# Antibody Fv mutations against a Mesorhizobium DUF2274 protein

Target, a DUF2274 domain-containing protein from an unclassified Mesorhizobium: MLFPGQVVMSDELEMLTRVCRTACNERDIPLDSPQAQTLASHVLKLFLNGLMGEEELLSAERNRMKRQAHIAA

Starting Fv, numbered sequentially along each chain: VH: EVQLQQSGPELVRPGASMKISCKASGYTFTLTLMNWVKQSHGKNLEWIGLILPEFGLVSYNQKFKGKATLTVDKSSSTAYMELLSLTSEDSAVYYCAREIGSPQGFNALEYWGQGTTLTVSS VL: QAVVTQESALTTSPGETVTLTCRSSTGAITDGNGANWVQEKPDHLFTGLIGGTSNRFPGVPARFSGSLIGDKAALTITGAQTEDEAIYFCALSIKNLRVFGGGTKLTVL

Structure prediction before any mutation:
Amino acid sequence: MLFPGQVVMSDELEMLTRVCRTACNERDIPLDSPQAQTLASHVLKLFLNGLMGEEELLSAERNRMKRQAHIAA
Amino acid sequence: EVQLQQSGPELVRPGASMKISCKASGYTFTLTLMNWVKQSHGKNLEWIGLILPEFGLVSYNQKFKGKATLTVDKSSSTAYMELLSLTSEDSAVYYCAREIGSPQGFNALEYWGQGTTLTVSS
Amino acid sequence: QAVVTQESALTTSPGETVTLTCRSSTGAITDGNGANWVQEKPDHLFTGLIGGTSNRFPGVPARFSGSLIGDKAALTITGAQTEDEAIYFCALSIKNLRVFGGGTKLTVL
């Protein structure tokens, strides 16, 4: 479960920010938007559930966004 | 432009707690790491920790676990550091510093706040 | 506990090239340590100069450059100016810890 004040290693926080910013930039999602917050929440939930690699997190988020676009279409 | 405005100087008694604020402007606060740094005797710098404002996730230097607590208020783009159980050894200047992320990891403490002087008197 | 070591003081003259170094007790510094160089001028004025070993931040004069030299990180000032008199800190990321050096006081006479 994710909650404020949860301790994470600094290298992991750097990696998480890279994944979130990369995924947002690829989709032209403004970083101060609700969509960016939703994306960040999903990435962090994956990380806390054990998906800890940068490339794996980015791939998972890319695939989630493809599924969401297909469902909405 | 990027600005980090810290709260003013504080004089406190030993055993007290106090909270320093760092108001950020000119950039996207929530997905940008905020670092806190202690400068002792006008010279030595020690990294205290950092916070990711989205969700308030933190990383601490082990030396400051139990001494410092980092939080944020996203609605006001303000980071906070609370210092607990103050002693004269906590007298220092404290800075917030924005970390610019890069594709290759830890990159930059580019922008620093003006510093907050804390004096713990007996 | 990692210790980051810098020269305590260096003196140069206007127009000269001076190199400040930063060494880690844990081994050779690599790009993975993300070496940062930060300038402190009087009244606690801190400004980042270099990050990621060699990336100069916008607005930083081109005379400042960062590199790896042997096992160390280095800040080179090519054509030092009187306003470059300051204290210079390096900072490294080492095993999830950000570690500052003790700072180099640069005097420009």

All structures and outcomes below were computed rather than measured, and real binding may differ.

## CDR-H1 and CDR-H3

Round 1 made VH L31R in CDR-H1, where the leucine's backbone hydrogen-bonded to target R21. The variant came out far behind the starting design in the prediction. It could not be placed reliably on the target, possibly because the new positive charge was repelled by R21.

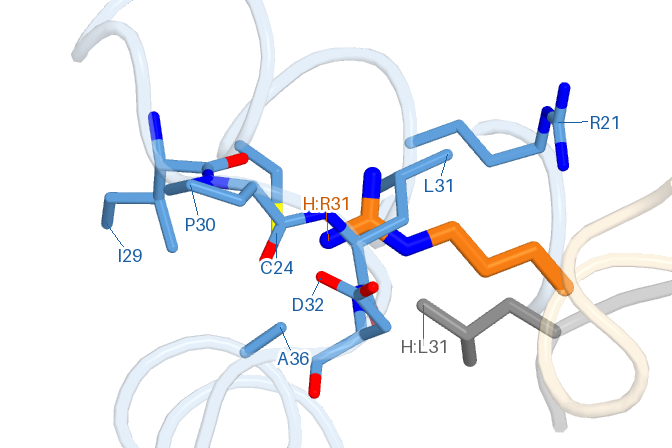
VH L31R laid onto the earlier pose near target R21, C24 and D32, with the old side chain gray, the new one orange and target residues blue. Throughout, dashed lines are the polar contacts of just the one model drawn; the text counts only contacts that most of the models share.

Round 2 introduced VH N107L at a CDR-H3 position with no consistent target contact. This was predicted to be very helpful, and the variant became the current lead. L107 packed against target E14, while VH L31 reached target A40, VH W47 met target S10, and VH T28 stopped packing on target D32. Leucine probably covered the aliphatic part of E14 better than the polar asparagine could.

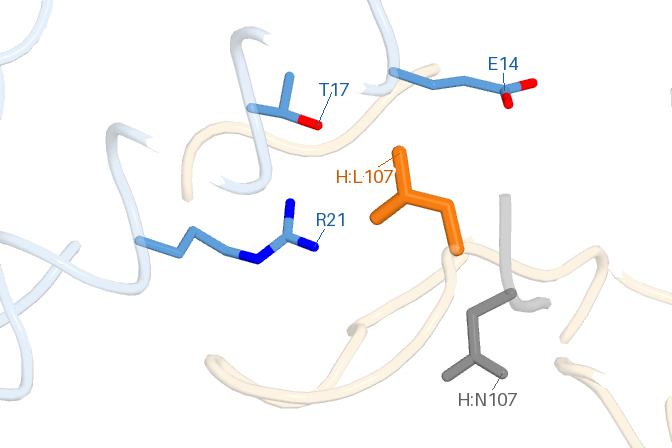
VH N107L near target E14, T17 and R21, with the old binder laid onto the new pose.

## CDR-H1 and CDR-L3

Round 3 combined VH T30N with VL N96Q. T30 had grazed target R21 and L31, while N96, in CDR-L3, packed on target M9 and D11 and hydrogen-bonded to S10 and D11. The pair came out behind the current lead in the prediction. N30 only brushed target Q37, and Q96 kept similar contacts while adding side-chain hydrogen bonds. Packing shifted elsewhere, with VH L33 losing target T17, but the contacts offered no clear explanation.

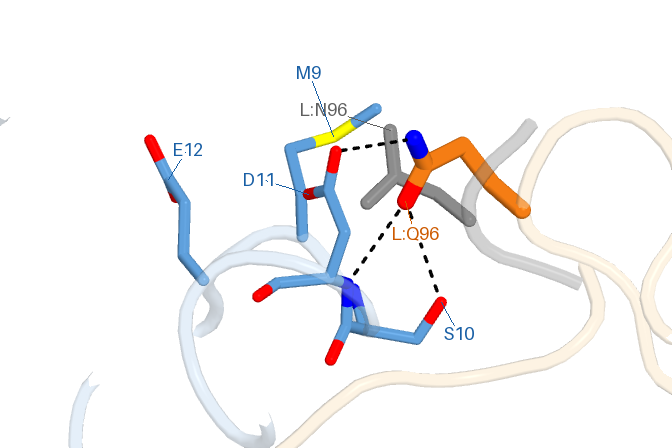
VL N96Q beside target M9, S10, D11 and E12.

Round 4 paired VH L31A, removing a side chain that rested on target A40, with VL N96H at the contact with target M9 to D11. The prediction put this variant far behind, with no trustworthy binding mode. Lost hydrophobic bulk or a poorly fitting histidine ring could have been responsible.

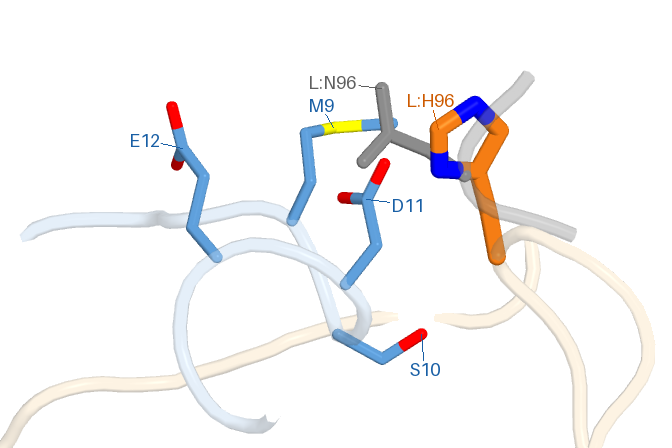
VL N96H beside target residues M9 to E12.

## The VH loops

Round 5 tested VH T28A and VH E54V. In the current lead, T28 hydrogen-bonded to target D32, and E54, in CDR-H2, lay against target Q37. Together they were predicted to be helpful, and both were carried forward. A28 packed on target L31 and D32, and V54 stayed on Q37. VH T32 gained a hydrogen bond to target R21, and VH L31 moved from target A40 to C20. Valine may have suited this helix face by avoiding a partly buried charge, although neither mutation was tested alone.

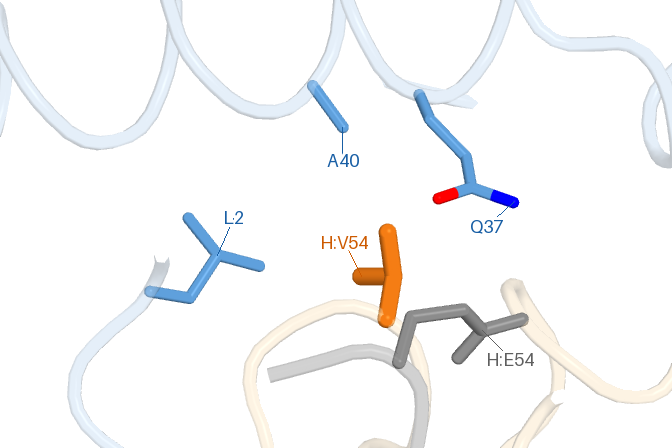
VH E54V with target L2, Q37 and A40.

In round 6, VH F55S and VH L57N altered CDR-H2, where F55 packed on target A40 and L44, and L57 on target Q6, V8 and L13. The pair was predicted to be very harmful, and the complex became uncertain. Smaller polar side chains probably left this largely hydrophobic patch poorly covered.

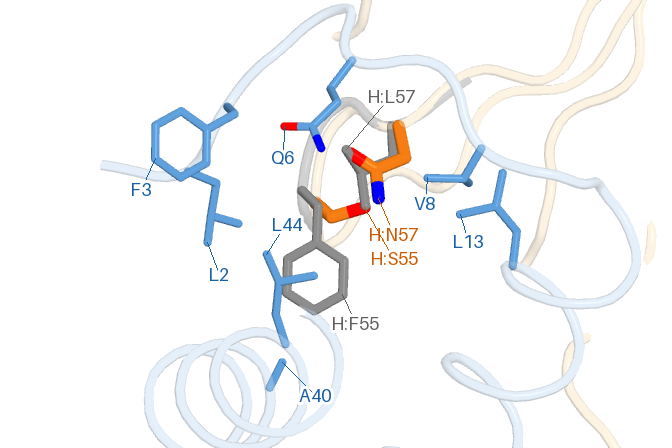
VH F55S and L57N laid onto the earlier pose near target V8, L13, A40 and L44.

Round 7 enlarged side chains with VH L33Y and VH G101L. L33 had rested on target L13 and E14, whereas G101, in CDR-H3, made no lasting contact. This variant fell far behind in the prediction and lacked a dependable pose. Tyrosine may have crowded the target helix, or the loop may have needed glycine's flexibility.

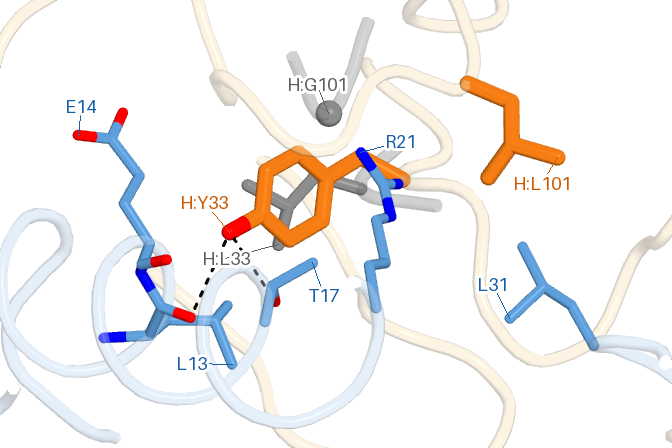
VH L33Y and G101L near target L13, E14, T17 and R21.

Round 8 joined VH V54A, at the contact with target Q37, to VH E99K, which reversed a negative CDR-H3 charge close to target E14. The predicted effect was strongly harmful. Neither new residue held a contact, so lysine did not turn the apparent repulsion into a salt bridge. Alanine was probably too short to reach Q37, and E99 may have supported its own loop.

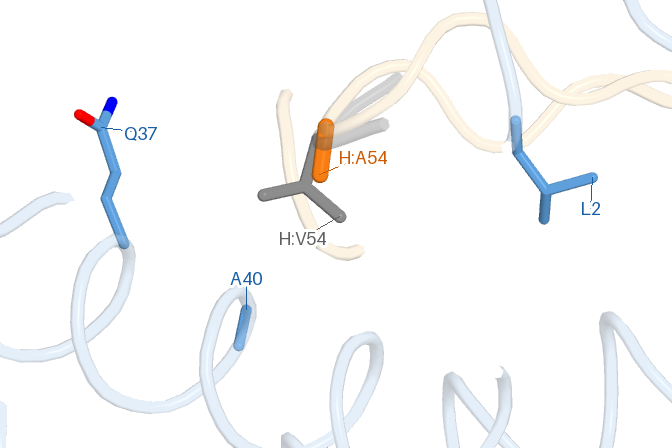
VH V54A with target L2, Q37 and A40.

## CDR-L3 and the VH contacts

Round 9 made VH F55R and VL N96S, replacing the ring on target A40 and L44 and the asparagine bound to target M9 to D11. The variant came out far behind in the prediction. R55 retained only L44, and S96 kept hydrogen bonds to S10 and D11 but lost its packing. Both substitutions reduced close packing, so either could have contributed.

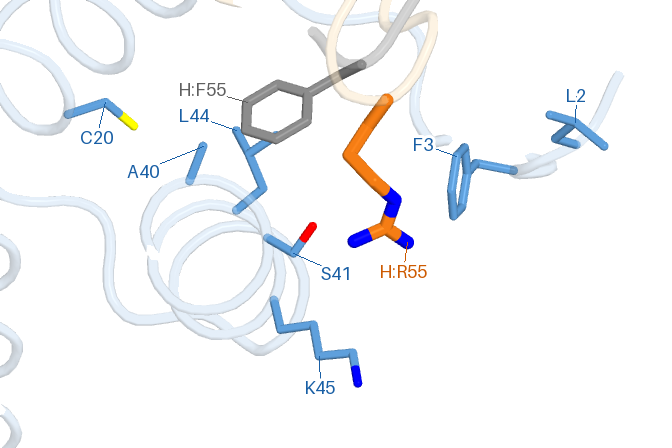
VH F55R near target A40, S41, L44 and K45.

Round 10 tried VH S102F and VL L97G, at positions that only skimmed target R18 and S10, respectively. The pair was predicted to be harmless but no help, and was not kept. F102 found no stable partner. The G97 backbone hydrogen-bonded to S10 while VL N96 lost bonds to S10 and D11, so gains and losses may have cancelled.

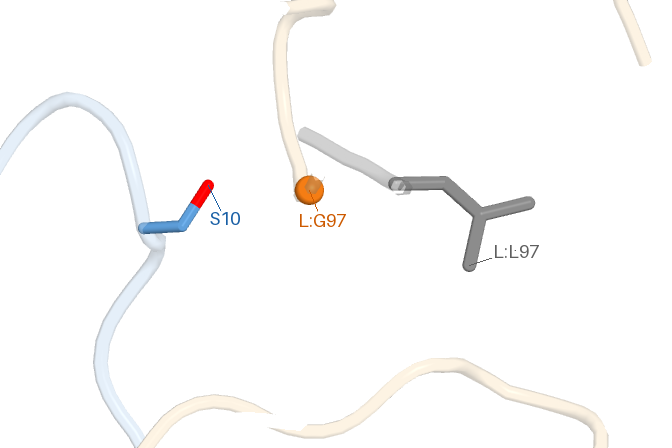
VL L97G beside target S10.

Round 11 made VL R98T, replacing an arginine that formed a salt bridge with target E14. The prediction left it roughly level with the current lead, which was retained. T98 made no persistent contact, and VH L33 regained target T17. The salt bridge apparently added little, or the recovered packing compensated.

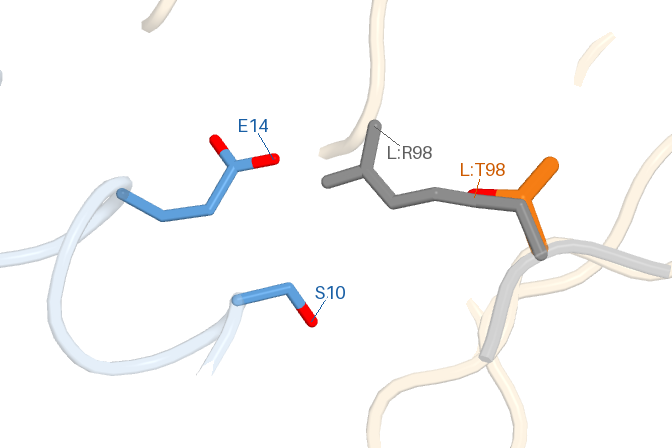
VL R98T with target S10 and E14.

Round 12 tested VH L31F, where leucine packed on target C20 and its backbone bonded to R21. This mutation was predicted to be harmful. F31 kept both interactions and also reached target L31, A36 and A40, so more contact did not mean a better design. The ring may have fitted less comfortably than leucine, though the contacts did not show why.

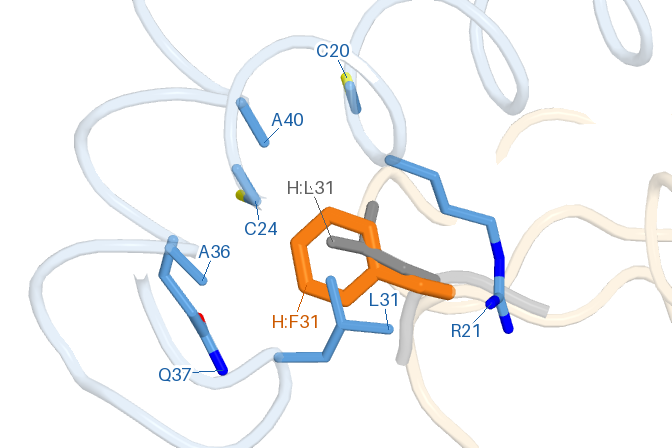
VH L31F among target C20, R21, L31, A36 and A40.

Round 13 combined VH V58A with VL S93K. V58, in CDR-H2, packed on target G5 and V7 and made backbone hydrogen bonds with Q6 and V8; S93, in CDR-L3, hardly reached target D11. The variant came out ahead in the prediction and became the current lead. K93 formed a salt bridge with target E14, VH L50 gained target S10, and VH F55 gained target L16. A58 only grazed the target, and VH G56 and Y60 also let go of target G5 and V7. The new charge pairing and packing may have outweighed these losses, but neither mutation could be credited alone.

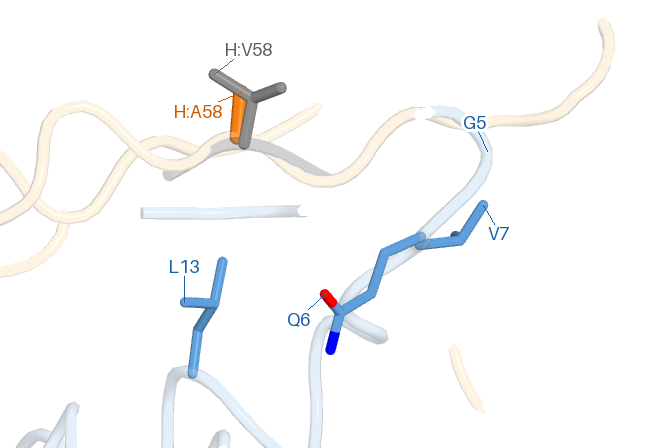
VH V58A near target G5, Q6, V7 and L13.

Round 14 made VH S59D and VH S102A. S59 packed on target M9 and S10 and hydrogen-bonded to the backbone of V8 and S10, while S102 lightly touched target R18. The pair was predicted to be about neutral and was not adopted. D59 kept all but the V8 bond, A102 still brushed R18, and VL N96 lost its bond to the S10 backbone. The remaining contacts apparently sufficed.

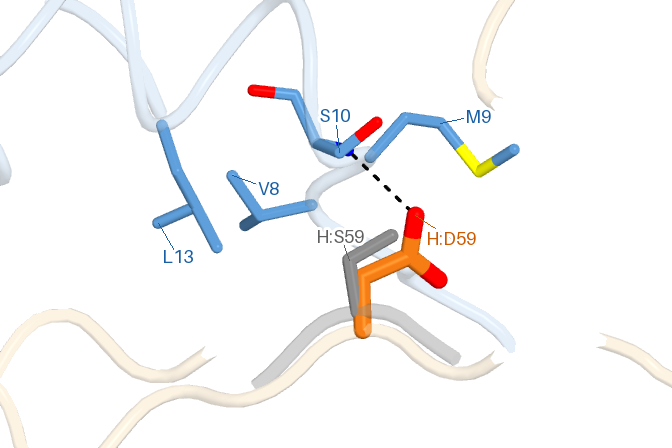
VH S59D with target V8, M9, S10 and L13.

Round 15 paired VH L31R with VH L52I. The first leucine contacted target C20, R21 and L31, and the second packed on target L13. The variant finished far behind in the prediction, without a credible pose. L31R alone had done the same in round 1, so the effect of isoleucine remained unknown.

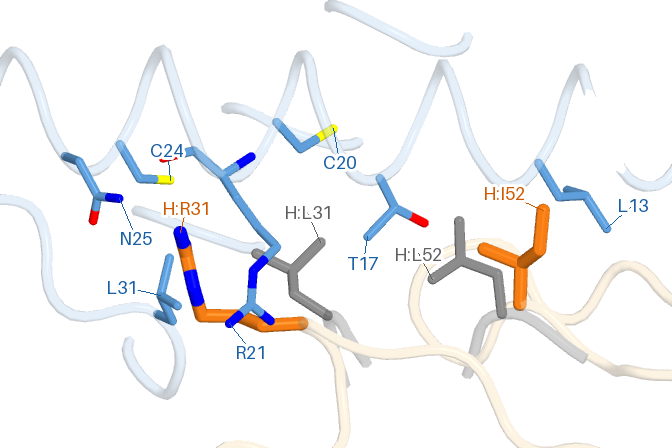
VH L31R and L52I laid onto the earlier pose near target L13, T17, C20 and R21.

## The full interface

The best design came from round 13 and carried VH T28A, E54V, V58A and N107L with VL S93K. It came out far ahead of the start in the prediction, with a confidently modelled interface.

Final Fv: VH: EVQLQQSGPELVRPGASMKISCKASGYAFTLTLMNWVKQSHGKNLEWIGLILPVFGLASYNQKFKGKATLTVDKSSSTAYMELLSLTSEDSAVYYCAREIGSPQGFLALEYWGQGTTLTVSS VL: QAVVTQESALTTSPGETVTLTCRSSTGAITDGNGANWVQEKPDHLFTGLIGGTSNRFPGVPARFSGSLIGDKAALTITGAQTEDEAIYFCALKIKNLRVFGGGTKLTVL

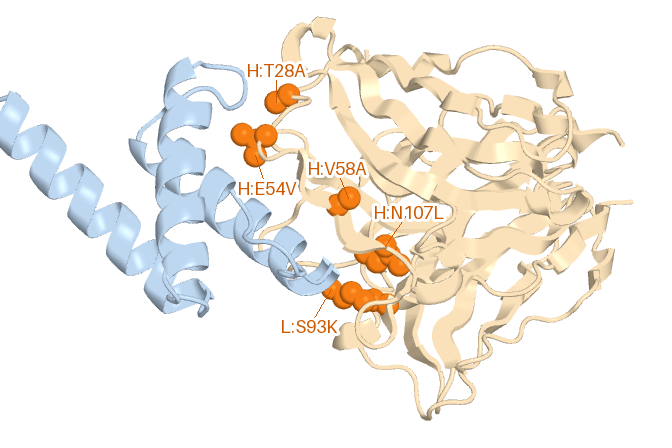
The final complex, with the target pale blue, the binder pale orange and side chains that differ from the start as orange spheres.

The predictions favored hydrophobic side chains against the target's helices: VH F55 on L16, A40 and L44, VH V54 on Q37 and A40, and leucines at VH 33, 50, 52 and 57 around L13 and E14. At VH 31, beside target C20 and R21, leucine was preferred to phenylalanine or arginine. Leucine at VH 107 gave the clearest single gain, although its E14 contact did not persist in the final model.

At target V8 to D11, the predictions favored compact hydrogen-bonding residues, with asparagine at VL 96 and serine or aspartate at VH 59. Target E14 paired with VL K93 and R98, though the arginine was dispensable when tested. Judging from paired mutations, the changes to avoid were polar replacements at VH 55 and 57, extra bulk at VH 33 and 101, replacement of VL N96, and shortening VH V54 while reversing the charge of VH E99.